# A nanobody against a DUF952 domain-containing protein

A loop tyrosine stands out at this site on a DUF952 domain-containing protein, within reach of all three CDRs of the starting nanobody.

Target sequence: MSASEIYKIINKDEWAAAEAAGVFKGASIDLTDGYIHFSTPAQAPETAALHFTGQEGLLLVSVSTDALGDALKWEASRGGDLFPHLYAPLEMSHVTRVDDLPVGTDGKHLFPAHVAAVGESS

Starting nanobody: QVQLVESGGGLVQAGGSLRLSCAASGYTDSILTIGWFRQAPGKEREGVAAMMTIGDMTLYADSVKGRFTISRDKGKNTVYLQMDSLKPEDTATYYCAAKSEIGLVVQEKQWGQGTQVTVSS

Predicted complex (target, then binder):
């Protein structure tokens, strides 16, 4: 199983700080596990539901897996599926796009259409 | 495998400082991440500071930013936690932990036995 793009869900203020610094060095949750958490296209909606339900002000940051090299590891996690974990800082040059991740009326986040298309093209 | 031994804990008054050491031995070139966790009685173990070996980056818990500094020896065999401006809330058992990669497979986290830090008011 592989994905050509992976996603980070992050607060706008936190991402703005990373952009100003030129590098994202992880969120508080990333400290506990010792790597930067990402999700595949298939995993991202569940990640939002489990950890971000109802939260506004979120972004979906897209990163190409090819840009990350050997620092990107695929490890079994919740439910036994492989999740992409980055054992290095995320450089802004590796980011392919950033989209708003708004909250819908049911409290679930509304994912951009290209997320589904990327998951199918592989 | 990596083996981790902590030292430097003790009793200190609030406002004081301690420096913890974590001596790593064995398969140390395989370490991806090394850092410090702590656990106070009745609380869950929490991350304090971590260092990734790729990119030389550090992460800190918000509760310790500006007071604690993680660093390592140039030989990468010893990692330190300098703890300044200590508060009674910092009282805990402090554990060194590392994640390693063997044959492109990331291993489960390895833990030291812990060292006690007690901060009196």
């Amino acid at each position: 199983m592989s994905a050509s793009e992976i996603y980070k869900i992050i607060n706008k203020d936190e991402w703005a700080a990373a952009e100003a610094a030129g590098v994202f060095k992880g969120a508080s949750i990333d400290l506990t596990d010792g790597y930067i958490h990402f999700s595949t296209p298939a995993q991202a909606p569940e990640t939002a539901a489990l950890h971000f339900t109802g939260q506004e002000g979120l972004l979906l940051v897209s990163v190409s897996t090819d840009a990350l090299g050997d620092a990107l590891k695929w490890e079994a996690s919740r439910g036994g599926d492989l999740f992409p974990h980055l054992y290095a800082p995320l450089e802004m040059s590796h980011v392919t796009r950033v989209d708003d991740l708004p909250v819908g009326t049911d409290g679930k986040h509304l994912f951009p259409a290209h997320v589904a298309a990327v998951g199918e093209s592989s | 495998q990596v083996q981790l031994v902590e030292s430097g804990g003790g009793l200190v008054q609030a406002g004081g400082s301690l420096r913890l050491s974590c001596a790593a031995s064995g398969y140390t070139d395989s370490i991806l991440t090394i850092g410090w966790f702590r656990q106070a009685p009745g609380k869950e173990r929490e991350g304090v500071a971590a260092m990734m070996t790729i990119g030389d980056m550090t992460l800190y818990a918000d509760s310790v930013k500006g007071r604690f500094t993680i660093s390592r020896d140039k030989g990468k065999n010893t990692v330190y936690l300098q703890m300044d401006s200590l508060k009674p809330e910092d009282t805990a058992t402090y554990y060194c932990a590392a994640k390693s990669e063997i044959g492109l497979v990331v291993q489960e986290k390895q833990w030291g036995q812990g060292t006690q830090v007690t901060v009196s008011s």

That tyrosine is the target's Tyr87. Numbering runs sequentially along each chain, without an antibody scheme. All structures and outcomes here are computed, not measured. Each variant carries one swap in the binder and is compared with the parent sequence, the best design so far.

(1) Would L32Q help or hurt the interaction with the target? It is predicted to hurt greatly. Leu32 in CDR1 rests against the target's Lys73 and Tyr87, and with glutamine no reliable complex emerges. A polar amide may suit that spot poorly, but there are no contacts to check.

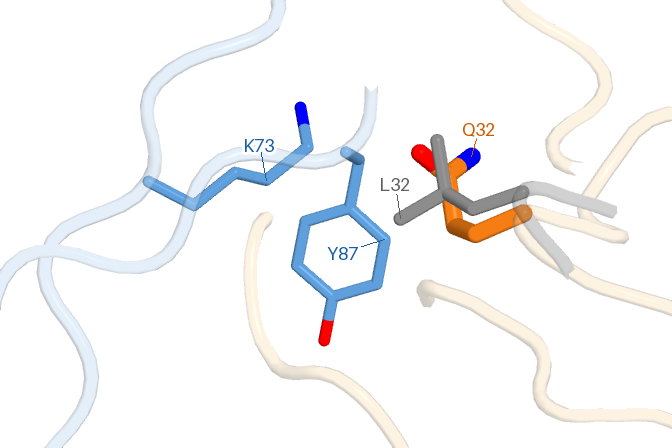
L32Q beside the target's Lys73 and Tyr87, with the old side chain gray, the new one orange and target residues blue. Throughout, dashed lines are the polar contacts of just the one model drawn; the discussion ignores those that don't recur across predictions.

(2) True or false: M57E weakens binding. False, predicted binding strengthens. Met57 in CDR2 touches the target's Lys25 and Pro89. Glutamate keeps the proline contact and forms a salt bridge with the lysine, a plausible source of the gain, although the binder's Lys99 loses its hydrogen bond to Tyr87. M57E enters the parent sequence.

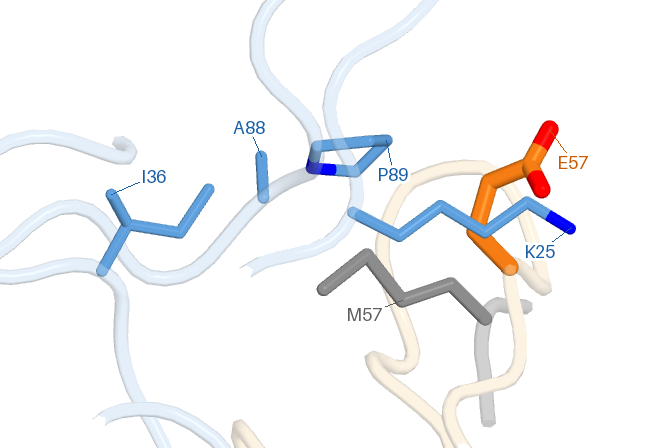
M57E with the target's Lys25, Ile36, Ala88 and Pro89.

(3) Does the I54N variant lose affinity? Yes, predicted affinity falls. Ile54 in CDR2 lies against the target's Ala71 and Ala88, while asparagine reaches only Ala88. Their methyl groups offer an amide no hydrogen bonds, which probably favors a nonpolar partner.

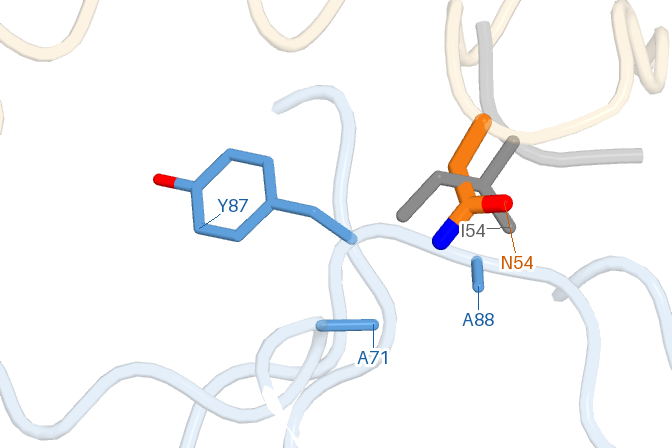
I54N with the target's Ala71, Tyr87 and Ala88.

(4) Is K99I a good or bad idea for binding? Neither, really: modelled binding holds steady. Lys99 in CDR3 contacts the target's Tyr35 and Tyr87 and pairs with Glu75. Isoleucine gives up the salt bridge and sits against Gly34 and Tyr87, so nonpolar contact may compensate. The parent sequence keeps lysine.

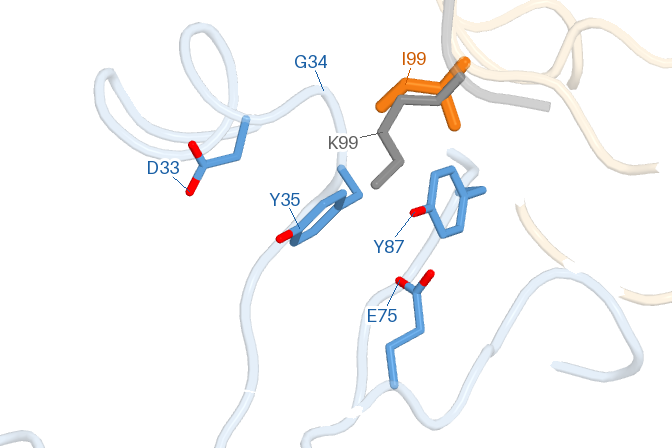
K99I with the target's Asp33, Gly34, Tyr35, Glu75 and Tyr87.

(5) Does L32I give better affinity than the parent sequence has? No, the prediction is far poorer. The binder's Leu32 meets the target's Lys73 and Tyr87, but its isomer yields no trustworthy binding arrangement. Since both are hydrophobic, shape seems to matter: isoleucine branches closer to the backbone.

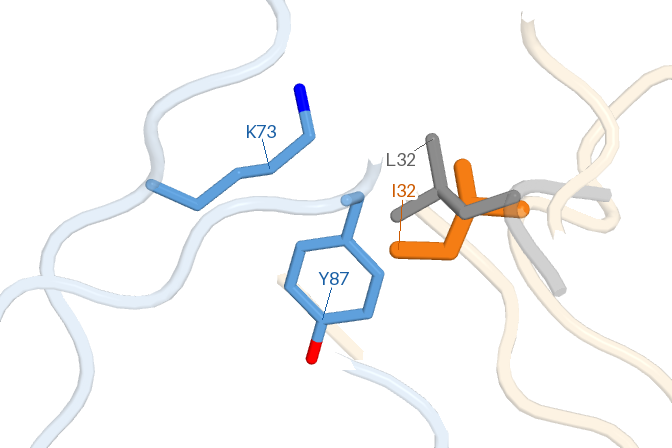
L32I next to the target's Lys73 and Tyr87.

(6) Would T33F help or hurt? Neither, by the prediction. Thr33 in CDR1 touches the target's Gly34 and hydrogen-bonds to its backbone, while phenylalanine keeps only the touch. The binder's Lys99 also trades its Glu75 salt bridge for a hydrogen bond to Tyr87. Gains and losses may cancel, and threonine stays.

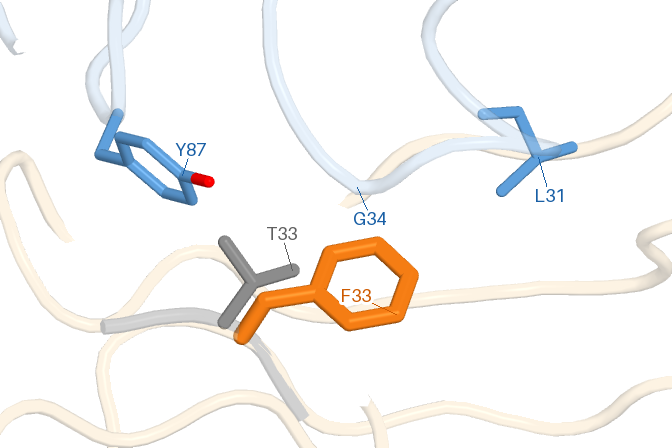
T33F with the target's Leu31, Gly34 and Tyr87.

(7) True or false: I54T makes a weaker binder. True, it is predicted to be weaker. Like asparagine, threonine at binder position 54 keeps the target's Ala88 and loses Ala71. It is branched like isoleucine, so its hydroxyl or smaller size is the likely drawback.

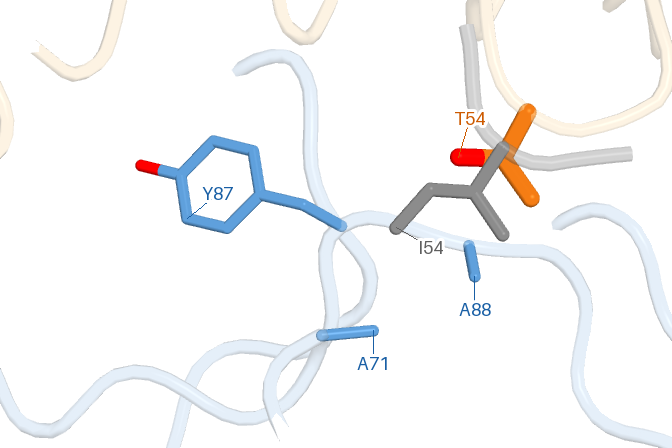
I54T near the target's Ala71, Tyr87 and Ala88.

(8) Does the E57S variant lose affinity? No, it gains predicted affinity. Serine drops the salt bridge with the target's Lys25 and touches only Pro89. Meanwhile the binder's Leu59 reaches Asp30, and its Lys99 regains the hydrogen bond to Tyr87. A small side chain may let CDR2 settle better. E57S is carried forward.

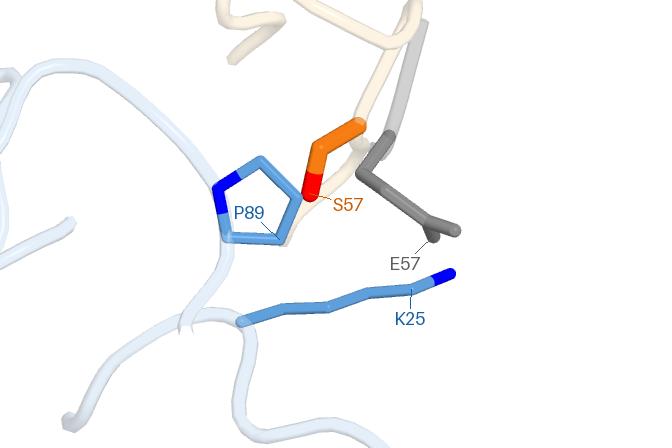
E57S with the target's Lys25 and Pro89.

(9) Is S57T a good or bad idea? A bad one, as computed binding drops. Threonine keeps the target's Pro89 and adds contact with Lys25. The extra contact does not explain the loss, though the added methyl may crowd this part of CDR2.

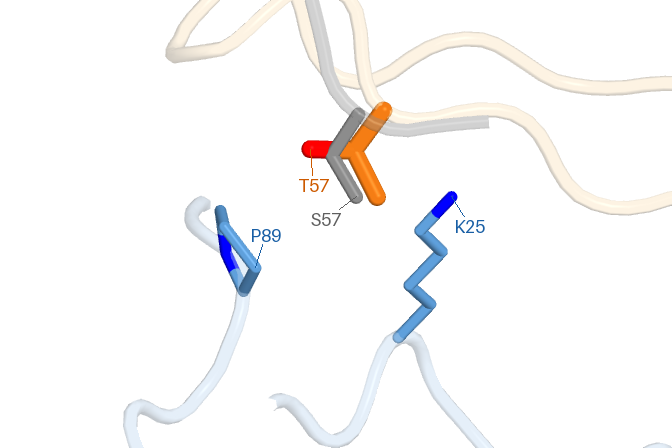
S57T beside the target's Lys25 and Pro89.

(10) Does E101Q improve affinity? No, predicted affinity is about equal. Glu101 in CDR3 forms a salt bridge with the target's Lys73, and glutamine replaces it with a hydrogen bond. A neutral polar partner apparently suffices. The parent sequence retains glutamate.

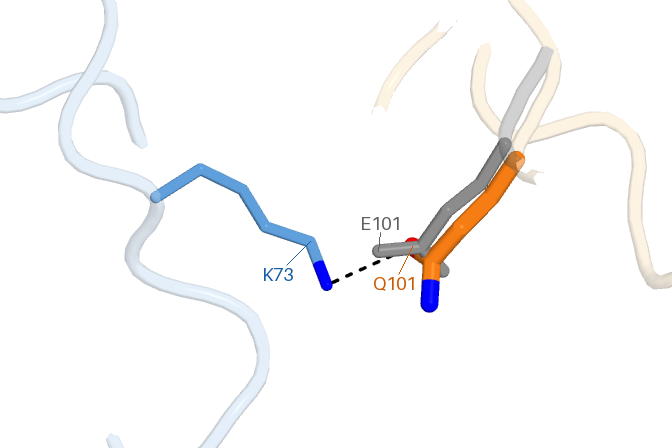
E101Q with the target's Lys73.

(11) Would T33N help or hurt? It is predicted to help. Where the binder's Thr33 hydrogen-bonds to the backbone of the target's Gly34, asparagine bonds to the backbones of both Asp33 and Gly34 and also leans on Tyr87. Its amide, both donor and acceptor, seems well matched to this stretch. The binder's Met52 gains contact with Gly34 too. T33N joins the parent sequence.

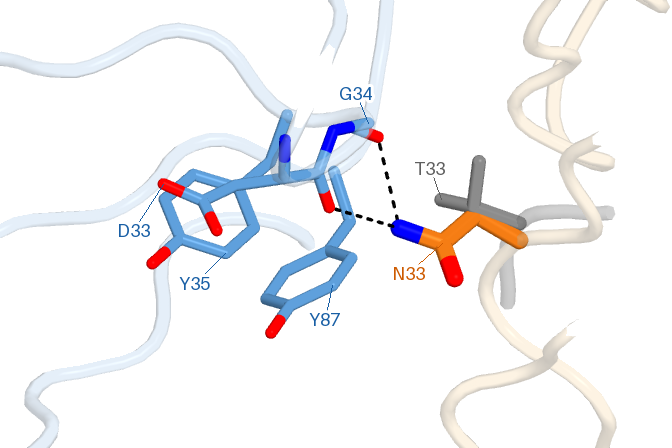
T33N with the target's Asp33, Gly34, Tyr35 and Tyr87.

(12) True or false: L32W weakens binding. True, and by a wide margin in the prediction. The binder's Leu32 now contacts just the target's Tyr87, yet tryptophan leaves the complex without a dependable model. Together with the glutamine and isoleucine variants, this suggests a need for leucine's particular size and shape.

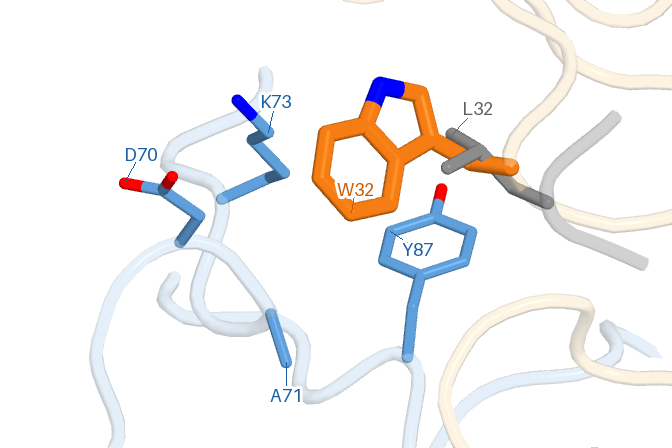
L32W with the target's Asp70, Ala71, Lys73 and Tyr87.

(13) Does the L59I variant lose affinity? No, modelled affinity is preserved. At this CDR2 position, leucine and isoleucine both cover the target's Lys25, Gly26, Asp30 and Leu31, so the patch appears to accept either branching pattern. Leucine stays.

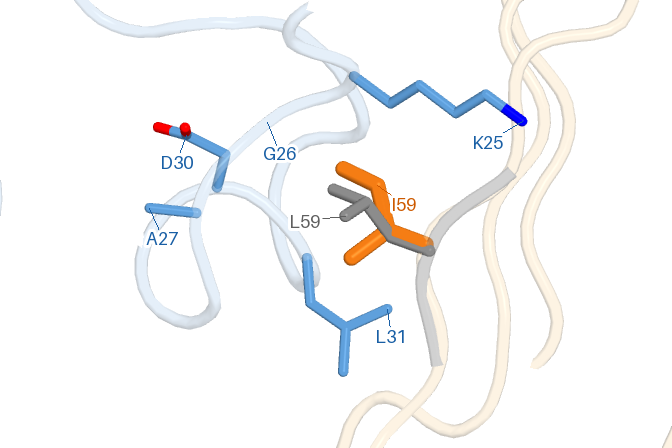
L59I with the target's Lys25, Gly26, Ala27, Asp30 and Leu31.

(14) Is S57M a good or bad idea? A bad one: predicted binding drops sharply. Restoring methionine adds the target's Lys25 and Ile36 to serine's Pro89 contact, but the binder's Met52 loses Pro89 and its Leu59 loses Lys25. The long nonpolar chain may displace its neighbors.

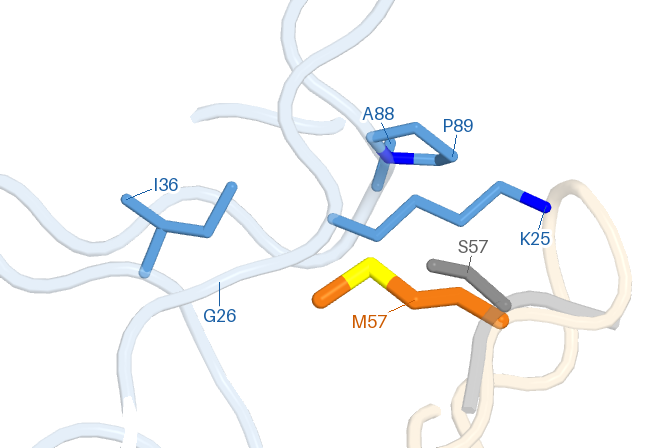
S57M with the target's Lys25, Gly26, Ile36, Ala88 and Pro89.

(15) Does I54V bring better affinity? No, computed affinity is much the same. In this parent sequence Ile54 touches only the target's Ala88, as does valine. Valine is close to threonine in size, so polarity looks like the better explanation for the earlier losses here. Isoleucine is retained.

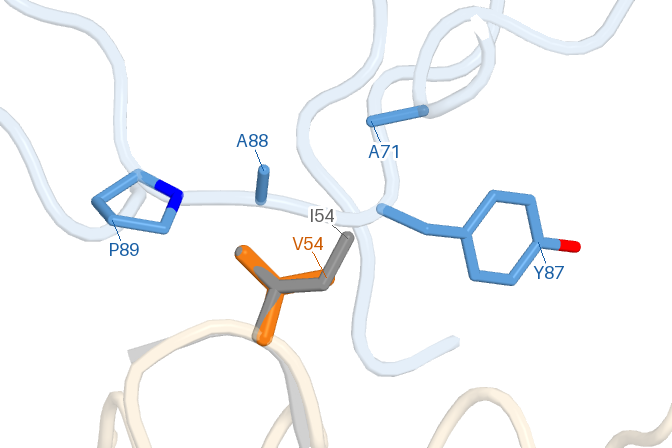
I54V with the target's Ala71, Tyr87, Ala88 and Pro89.

(16) Would M52L help or hurt? It hurts predicted binding. Met52 in CDR2 spans the target's Gly34, Tyr87, Ala88 and Pro89, whereas leucine holds only Tyr87 and Ala88. The binder's Asn33 also slips off Tyr87. Methionine's longer, flexible chain probably follows this surface better.

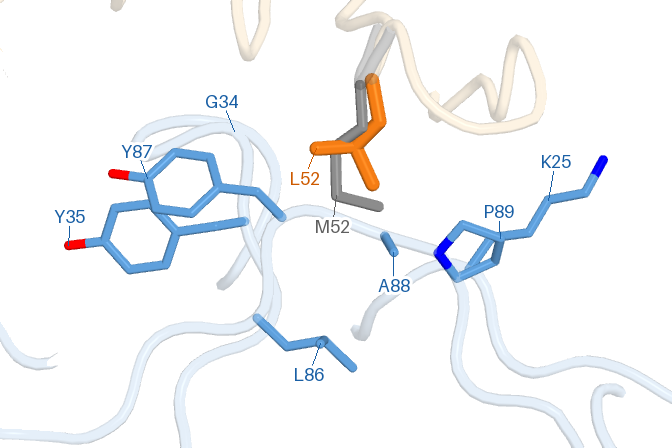
M52L with the target's Lys25, Gly34, Tyr35, Leu86, Tyr87, Ala88 and Pro89.

(17) True or false: L59H makes a weaker binder. True, it is predicted to be much weaker. Histidine at binder position 59 keeps the target's Gly26 and Leu31 but exchanges Lys25 and Asp30 for Ala27 and Ser28. A flat, polar ring seems a poor fit where either aliphatic side chain serves.

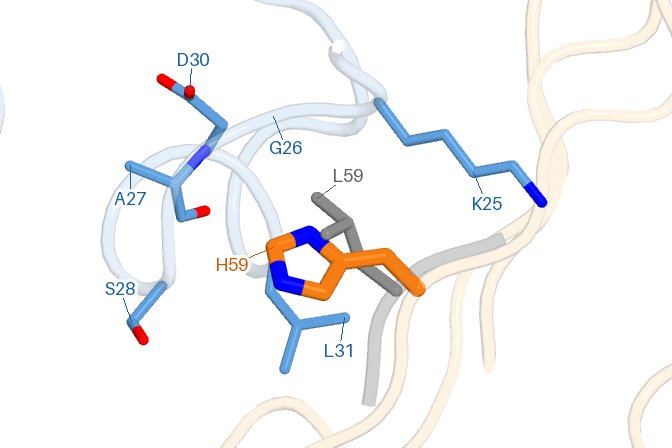
L59H with the target's Lys25, Gly26, Ala27, Ser28, Asp30 and Leu31.

(18) Does the V106Y variant lose affinity? Yes, the predicted loss is large. Valine and tyrosine at this CDR3 position both lie against the target's Lys73 and Glu75, while elsewhere the binder's Met52 loses Pro89 and its Ile54 gains Ala71. These contacts hardly account for the drop, though the bulky ring may shift the binder.

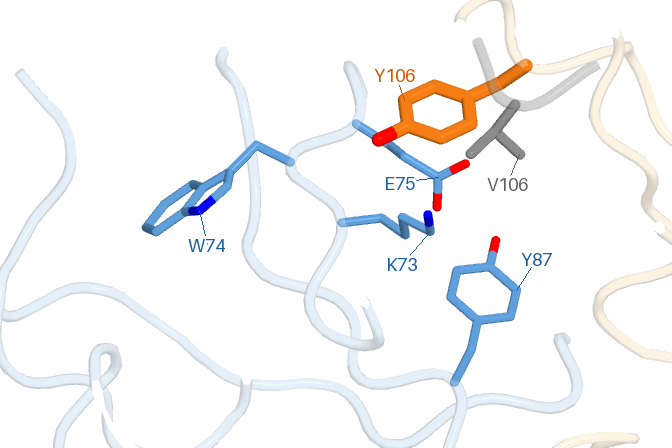
V106Y with the target's Lys73, Trp74, Glu75 and Tyr87.

The best design overall is variant 11, which differs from the start by T33N/M57S. It is predicted to bind far better than the starting nanobody, and its interface is modelled with confidence.

Final nanobody: QVQLVESGGGLVQAGGSLRLSCAASGYTDSILNIGWFRQAPGKEREGVAAMMTIGDSTLYADSVKGRFTISRDKGKNTVYLQMDSLKPEDTATYYCAAKSEIGLVVQEKQWGQGTQVTVSS

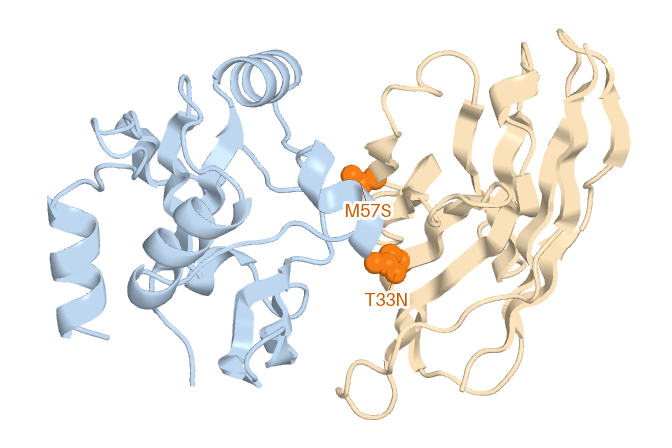
The whole final complex, with the target pale blue, the binder pale orange and side chains that differ from the start as orange spheres.

Around the target's Tyr87, the predictions favor leucine at binder position 32, methionine at 52 and asparagine at 33, which also bonds to the backbone of the target's Asp33 and Gly34. Elsewhere in CDR2 they favor small, polar serine at 57 by the target's Pro89, isoleucine or valine at 54 against Ala88, and leucine or isoleucine at 59 over Gly26 and Leu31. In CDR3, compact valine suits 106, while the salt bridges from 99 and 101 each appear replaceable. The binder's Phe37 and Lys109 contact the target's Thr32 but remain untested. The predictions argue against replacing the binder's Leu32 or Met52, polar side chains at 54, anything larger than serine at 57, and rings at 59 or 106.